Mutating a nanobody against a periplasmic divalent cation tolerance protein

The target, a periplasmic divalent cation tolerance protein from Enterobacterales: MIIILCTTPKDMSIVLNLTKTLLHHKLAACITLLQEARSFYYWGNALKEQDELQLLIKTRSSLKEAVLNTIQQLHPYKVPEFLVLPIIDGEPNYLSWMQSVLRKH

The starting nanobody: QVQLVESGGGLVQAGGSLRLSCAASGFTGGIAWMHWYRQAPGKEREWVAAITVKNGITHYADSVKGRFTISRDNAKNTVYLQMNSLKPEDTAVYYCNVYEYVNERSVDSYWGQGTQVTVSA

Computed backbone of the complex, before any changes:
């Protein structure tokens, strides 16, 4: 099991489209939206900061590429954040629920 | 200088059709997404439809699915909203909203002035 970190603009229509599509196709078991985030990074020589929304996409490792393809089609950034974190442990009934609602390979 | 100009609003009877246009100009970055929103008097602004520029994928709010069609003309940087089977509850000011790429990992958002759509019973 993995968690995928993905930021979006502060726009609920993007969040709703991404979450509905991923959940409908059983590519994610649960998607948690965290409150406003502020991202800081350099672009060229300029420090950038922007307000964003943070998604936590809870899914299976074997579905990673399908989730990436969906995000690339539906995300407004050319290079959206897509960071994969392994779930090293969890409550067994919760992990079993995740497996039961996710698409088979 | 970024400009979004909506047009095509007006008064129409229930069951009728209208086509809204939004012409986008003055963008120095590429356009990522184009949207329609609407706001009825005394209500919050709500999202209606979106189209991605890259691959032309469309999305709709449940309240307009099957009745409204968003499309764009790549050559003119223009987005359209074809509104069919109009209902009195579709009465609102319709706004064009556009995302422009700032860089490869971010966008800026721009809004038009709006165009009034009034659907009479």
């Amino acid at each position: 099991m993995i968690i995928i970190l993905c930021t979006t603009p502060k726009d609920m229509s993007i969040v709703l489209n991404l979450t509905k599509t991923l959940l409908h196709h059983k590519l994610a078991a649960c998607i948690t939206l965290l409150q406003e985030a502020r991202s800081f990074y350099y672009w060229g020589n300029a420090l950038k900061e922007q307000d964003e929304l943070q998604l936590l996409i809870k899914t299976r490792s074997s579905l990673k590429e399908a989730v990436l393809n969906t995000i690339q089609q539906l995300h407004p950034y050319k290079v959206p954040e897509f960071l994969v974190l392994p779930i090293i442990d969890g409550e067994p009934n919760y992990l079993s629920w995740m497996q039961s609602v996710l698409r088979k390979h | 200088q970024v400009q979004l100009v909506e047009s095509g609003g007006g008064l129409v009877q229930a069951g009728g059709s209208l086509r809204l246009s939004c012409a986008a100009s003055g963008f120095t970055g590429g356009i990522a997404w184009m949207h329609w929103y609407r706001q009825a008097p005394g209500k919050e602004r709500e999202w209606v439809a979106a189209i991605t520029v890259k691959n032309g994928i469309t999305h709709y709010a449940d309240s307009v699915k099957g009745r409204f069609t968003i499309s764009r003309d790549n050559a003119k940087n223009t987005v359209y909203l074809q509104m069919n089977s109009l209902k009195p509850e579709d009465t609102a000011v319709y706004y064009c909203n556009v995302y422009e790429y700032v860089n490869e990992r971010s966008v800026d958002s721009y809004w038009g002035q709006g165009t009034q759509v009034t659907v009479s019973a």

Residues are numbered sequentially along each chain, not by an antibody scheme. On the target, the site includes helix residues Ser13, Ile14, Asn17, Gln73 and Leu74, loop residues Pro9, Asp11 and His75 to Val79, and strand residues Tyr41, Trp43 and Glu52. The nanobody's CDR1 and CDR2 sit near Leu74, its framework meets Asp11, Ser13 and Asn17, and CDR3 reaches across the loops to the strands. All structures and effects on binding here are computational judgments from modelled complexes, not measurements.

Round 1 puts threonine in place of Ala32 in CDR1, which is predicted to be tolerated, with no clear change. Alanine only grazes the target's Pro76, whereas threonine rests against it and hydrogen bonds to its backbone. The added contact brings no evident benefit, and the starting design stays.

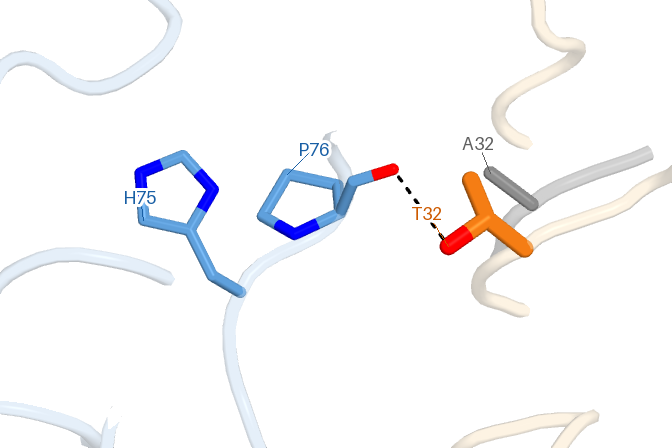
Threonine in place of Ala32 near the target's His75 and Pro76, with the old side chain gray, the new one orange and target residues blue. Only one of the repeated predictions is pictured each time, with dashes for its possible hydrogen bonds; the text goes by what most predictions agree on, which may be fewer bonds.

Round 2 tries tyrosine in place of His59 in CDR2. The predicted effect is neutral. Both rings lie against the target's Asn17 and Leu74, so they seem to do similar work in this setting. Histidine remains.

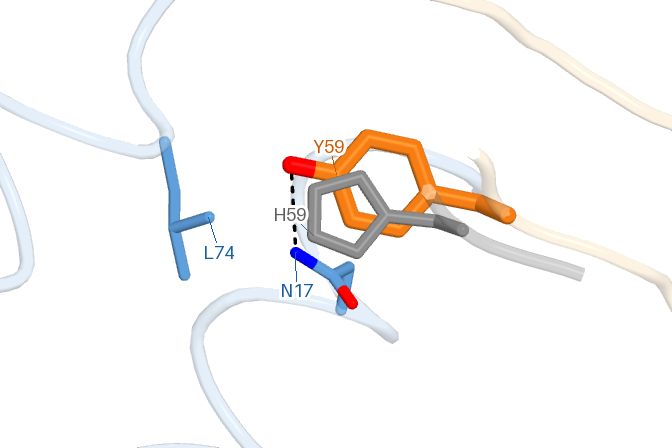
Tyrosine in place of His59, with the target's Asn17 and Leu74.

Round 3, with leucine in place of Val107 in CDR3, gives a predicted loss. Valine nestles among the target's Pro9, Pro76 and Tyr77. The mutant cannot be placed reliably on the target, so there are no contacts to explain the result, and it is dropped.

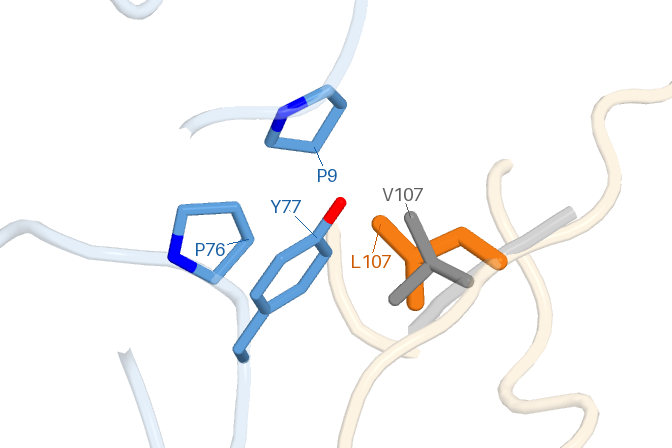
Leucine in place of Val107, with the target's Pro9, Pro76 and Tyr77.

Round 4 introduces glutamine in place of Trp33 in CDR1, for a large predicted gain. Tryptophan covers the target's Leu74, His75 and Pro76. Glutamine keeps the Pro76 contact and hydrogen bonds to the backbone of Leu74. In CDR2, Lys54 and Asn55 gain hydrogen bonds to the backbone of the target's Gln72 and Gln73, respectively. A slimmer polar side chain may let both loops settle against this helix end, where backbone carbonyls are typically available. This becomes the best design so far.

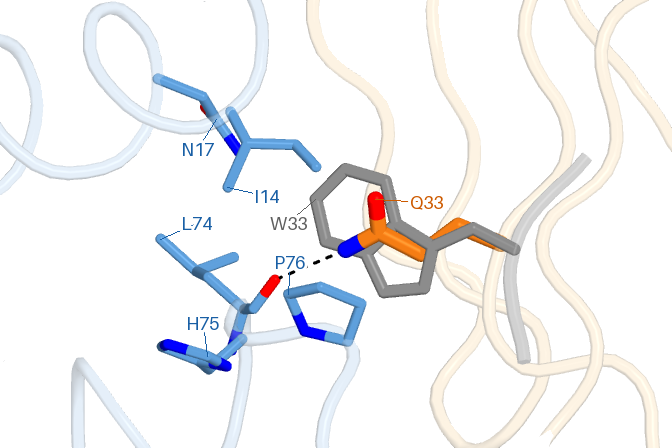
Glutamine in place of Trp33, with the target's Leu74, His75 and Pro76.

Round 5 combines tyrosine in place of His59 with aspartate in place of Glu104 in CDR3. The pair is predicted to be advantageous. Tyrosine keeps the contacts with the target's Asn17 and Leu74 but gives up a hydrogen bond that histidine now makes to Asn17. Aspartate preserves the backbone pairing with the target's Lys78 and Val79, stays against Trp43 and adds packing with Val79. This round cannot divide the credit, and both mutations are carried forward.

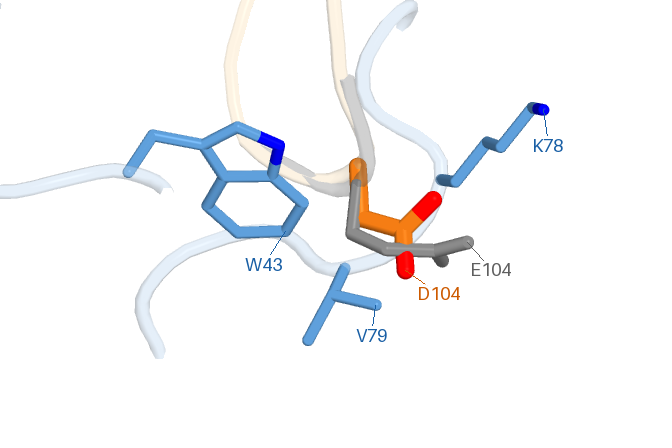
Aspartate in place of Glu104, with the target's Trp43, Lys78 and Val79.

Round 6 brings isoleucine in place of Thr52 in CDR2 and leucine in place of Val107. The result is a large predicted gain. Threonine hardly reaches the target's Leu74, while isoleucine makes a hydrophobic contact with it. Leucine lies against the target's Pro76 and Tyr77 but loses Pro9. Since leucine alone was unfavorable in the starting design, its effect may depend on the surrounding residues, or isoleucine may outweigh it. Both join the best design so far.

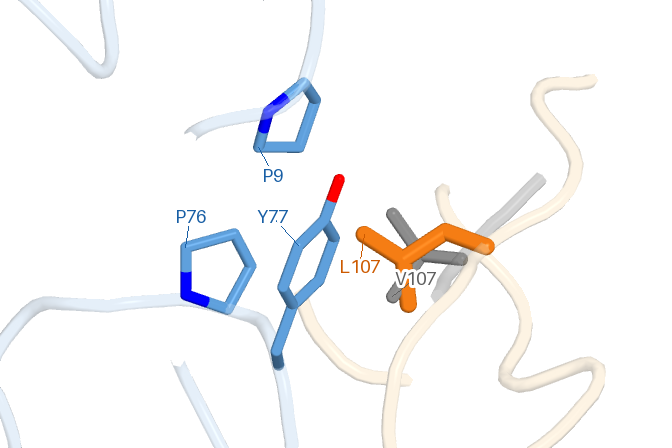
Leucine in place of Val107, with the target's Pro9, Pro76 and Tyr77.

Round 7 tests valine in place of Tyr59 and phenylalanine in place of Tyr99 in CDR3. Together they are predicted to be severely damaging. Valine still touches the target's Asn17, and phenylalanine still meets Asp11 and Ile14, but without a hydroxyl it cannot hydrogen bond to Asp11. That missing bond or the smaller side chain at 59 could be responsible. Neither mutation is kept.

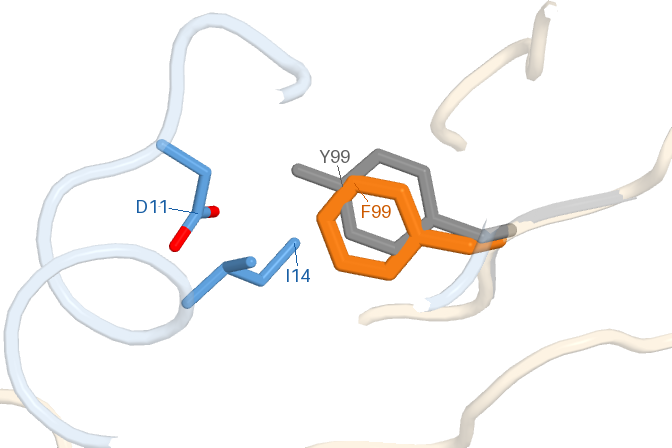
Phenylalanine in place of Tyr99, with the target's Asp11 and Ile14.

Round 8, with histidine in place of Gln33 and histidine in place of Tyr59, produces a large predicted loss. His33 reproduces glutamine's contacts with the target's Leu74 backbone and Pro76, and His59 even adds a hydrogen bond to Asn17. The contacts do not account for the loss, and the pair is rejected.

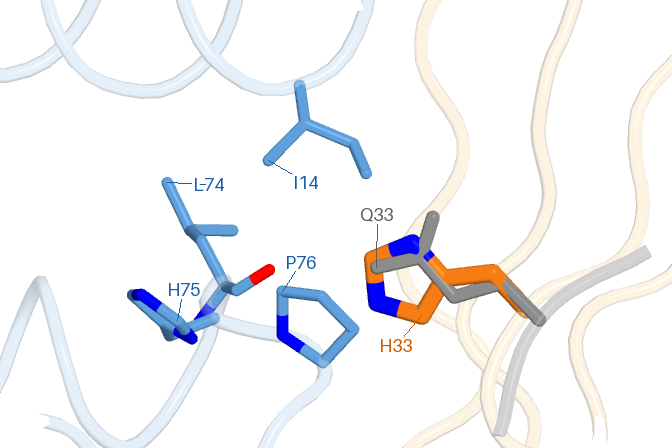
Histidine in place of Gln33, with the target's Leu74, His75 and Pro76.

Round 9 pairs glycine in place of Ala32 with asparagine in place of Ser106 in CDR3, and is predicted to be damaging. Glycine gives up a faint contact with the target's Pro76, while asparagine hydrogen bonds to Gln50, which serine only brushes. Glycine might loosen CDR1, but the two effects cannot be separated. Both are discarded.

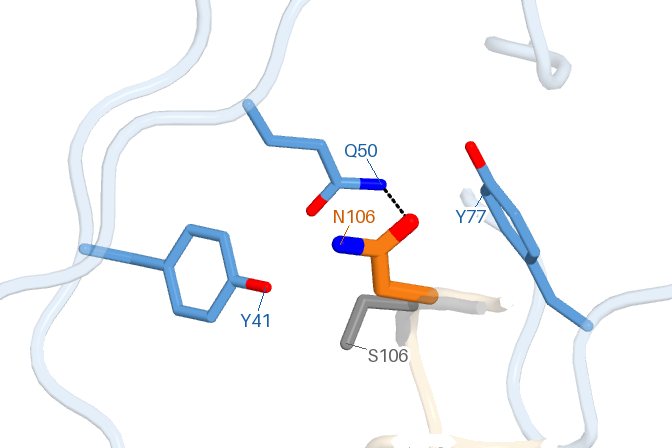
Asparagine in place of Ser106, with the target's Tyr41, Gln50 and Tyr77.

Round 10 uses alanine in place of Ile52 and phenylalanine in place of Tyr99. A predicted loss follows. Alanine is too short to stay on the target's Leu74, and the nanobody's Gln33 loses its hydrogen bond to that residue. Phenylalanine again forfeits the bond to the target's Asp11. Either could matter, and the design is unchanged.

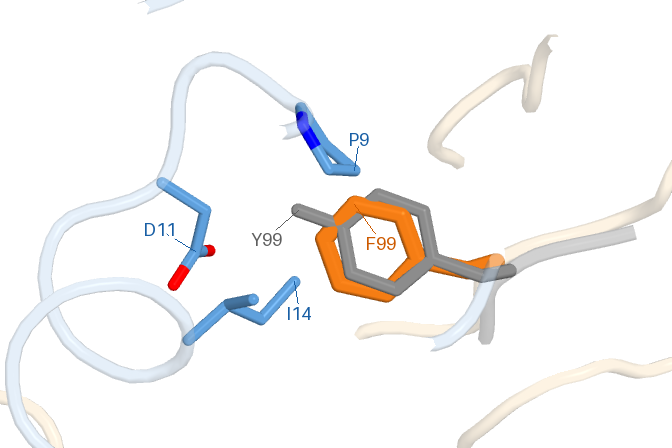
Phenylalanine in place of Tyr99, with the target's Pro9, Asp11 and Ile14.

Round 11 places isoleucine in place of Tyr59 and alanine in place of Tyr101 in CDR3, with a large predicted loss. Isoleucine maintains contact with the target's Asn17, but alanine abandons the packing against Lys78. Removing two aromatic rings plausibly leaves too little surface buried, so both tyrosines stay.

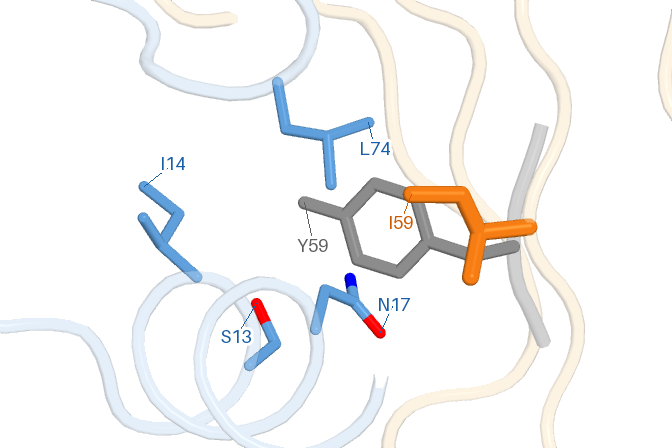
Isoleucine in place of Tyr59, with the target's Ser13, Ile14, Asn17 and Leu74.

Round 12 examines histidine in place of Tyr59 alone, and it is predicted to be damaging. Both residues touch the target's Asn17, so the contacts offer little explanation. The two were interchangeable in round 2, which suggests that the preference for tyrosine depends on the other mutations now present. Tyrosine is retained.

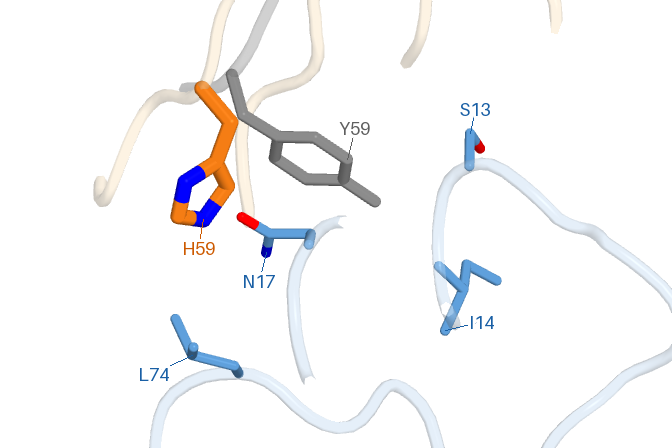
Histidine in place of Tyr59, with the target's Ser13, Ile14, Asn17 and Leu74.

Round 13 has histidine in place of Tyr59 along with glycine in place of Ser106. The predicted loss is large. Histidine still meets the target's Asn17, and glycine, like serine, only skims Tyr41, Gln50 and Tyr77. The drop exceeds that for histidine alone, so glycine probably adds a cost, perhaps by making CDR3 more flexible. Neither is adopted.

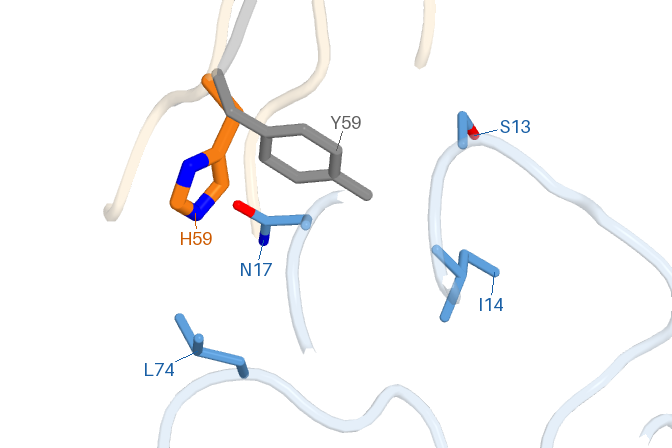
Histidine in place of Tyr59, with the target's Ser13, Ile14, Asn17 and Leu74.

Round 14 makes two CDR3 mutations, threonine in place of Asn103 and phenylalanine in place of Leu107, giving a large predicted loss. Threonine keeps the hydrogen bond to the target's Tyr41 and the contact with Trp43, and adds Lys48. Phenylalanine reaches Pro9 as well as Pro76 and Tyr77. Elsewhere some contacts form, but the nanobody's Gln33 and Tyr37 lose their hydrogen bonds to the target's Leu74 and Asp11. The pair may shift the whole nanobody, and it is set aside.

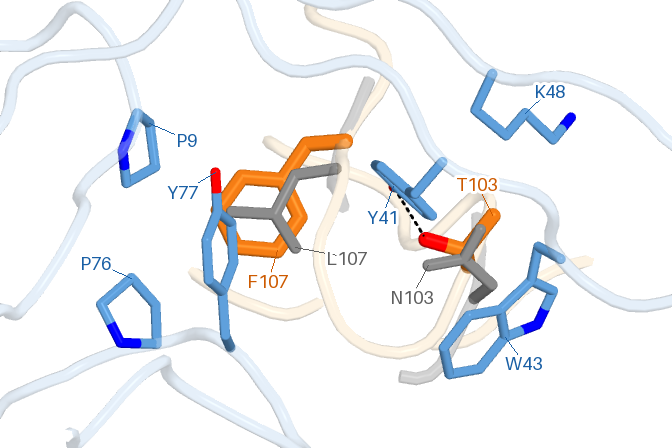
Threonine in place of Asn103 and phenylalanine in place of Leu107, with the target's Pro9, Tyr41, Trp43, Lys48, Pro76 and Tyr77.

Round 15 tries methionine in place of Ser106, which is predicted to be tolerated without a clear gain. Methionine lies along the target's Gln50, where serine makes little contact. There appears to be room for a flexible chain but no reward for it, so serine stays.

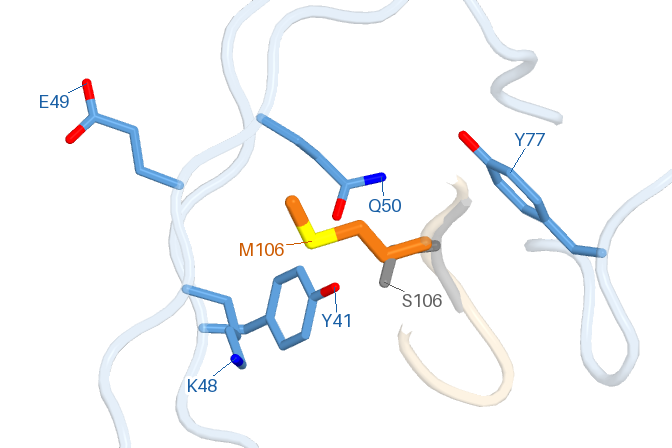
Methionine in place of Ser106, with the target's Tyr41, Gln50 and Tyr77.

Round 16 tries tyrosine in place of Ser106, which is predicted to be strongly damaging. The ring presses against the target's Tyr41 and Gln50, making more contact than serine does. Its rigid bulk may be harder to accommodate than methionine's chain. It is not kept.

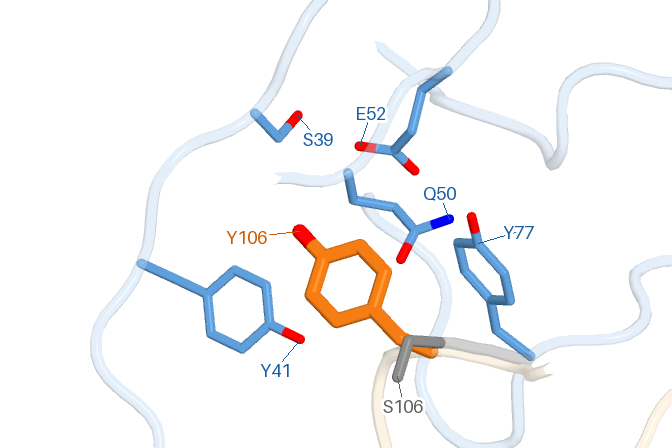
Tyrosine in place of Ser106, with the target's Tyr41, Gln50 and Tyr77.

The best design overall comes from round 6 and carries Gln33, Ile52, Tyr59, Asp104 and Leu107. It has a confidently modelled interface and a large predicted gain over the start.

Its sequence: QVQLVESGGGLVQAGGSLRLSCAASGFTGGIAQMHWYRQAPGKEREWVAAIIVKNGITYYADSVKGRFTISRDNAKNTVYLQMNSLKPEDTAVYYCNVYEYVNDRSLDSYWGQGTQVTVSA

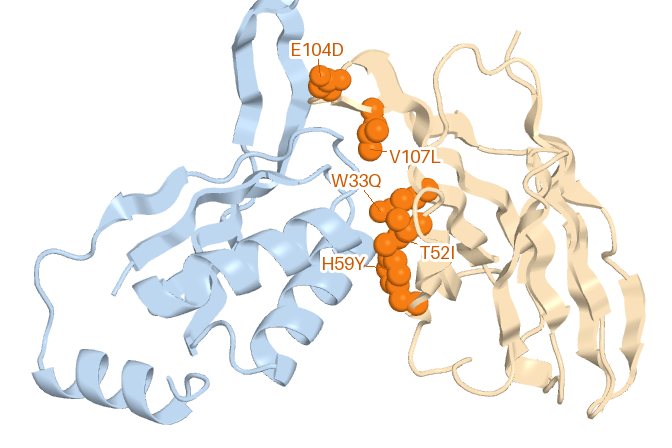
The final complex, with the target pale blue, the nanobody pale orange and side chains that differ from the start as orange spheres.

The predictions favor a binder that meets the target's Gln72 to Leu74 backbone with hydrogen bonds from Gln33, Lys54 and Asn55, and covers the Leu74 side chain with aliphatic Ile52 and Ile57. Glutamine at 33 is the clearest single improvement. In the mutated design, tyrosine is preferred at 59, against the target's Asn17. The nanobody's Tyr37 and Tyr99 supply hydroxyls to the target's Asp11, although their value is never tested in isolation.

In CDR3, the favored arrangement has Tyr101 against the target's Lys78, Asn103 bonded to Tyr41, Asp104 pairing its backbone with Lys78 and Val79, and Leu107 on Pro76 and Tyr77, that leucine succeeding only alongside other mutations. The predictions argue against tryptophan at 33 and tyrosine at 106 and, less directly, against glycine at 106 or trimming the side chains at 52, 59, 99 and 101. Extra contacts at 32 and 106 bring no predicted gain.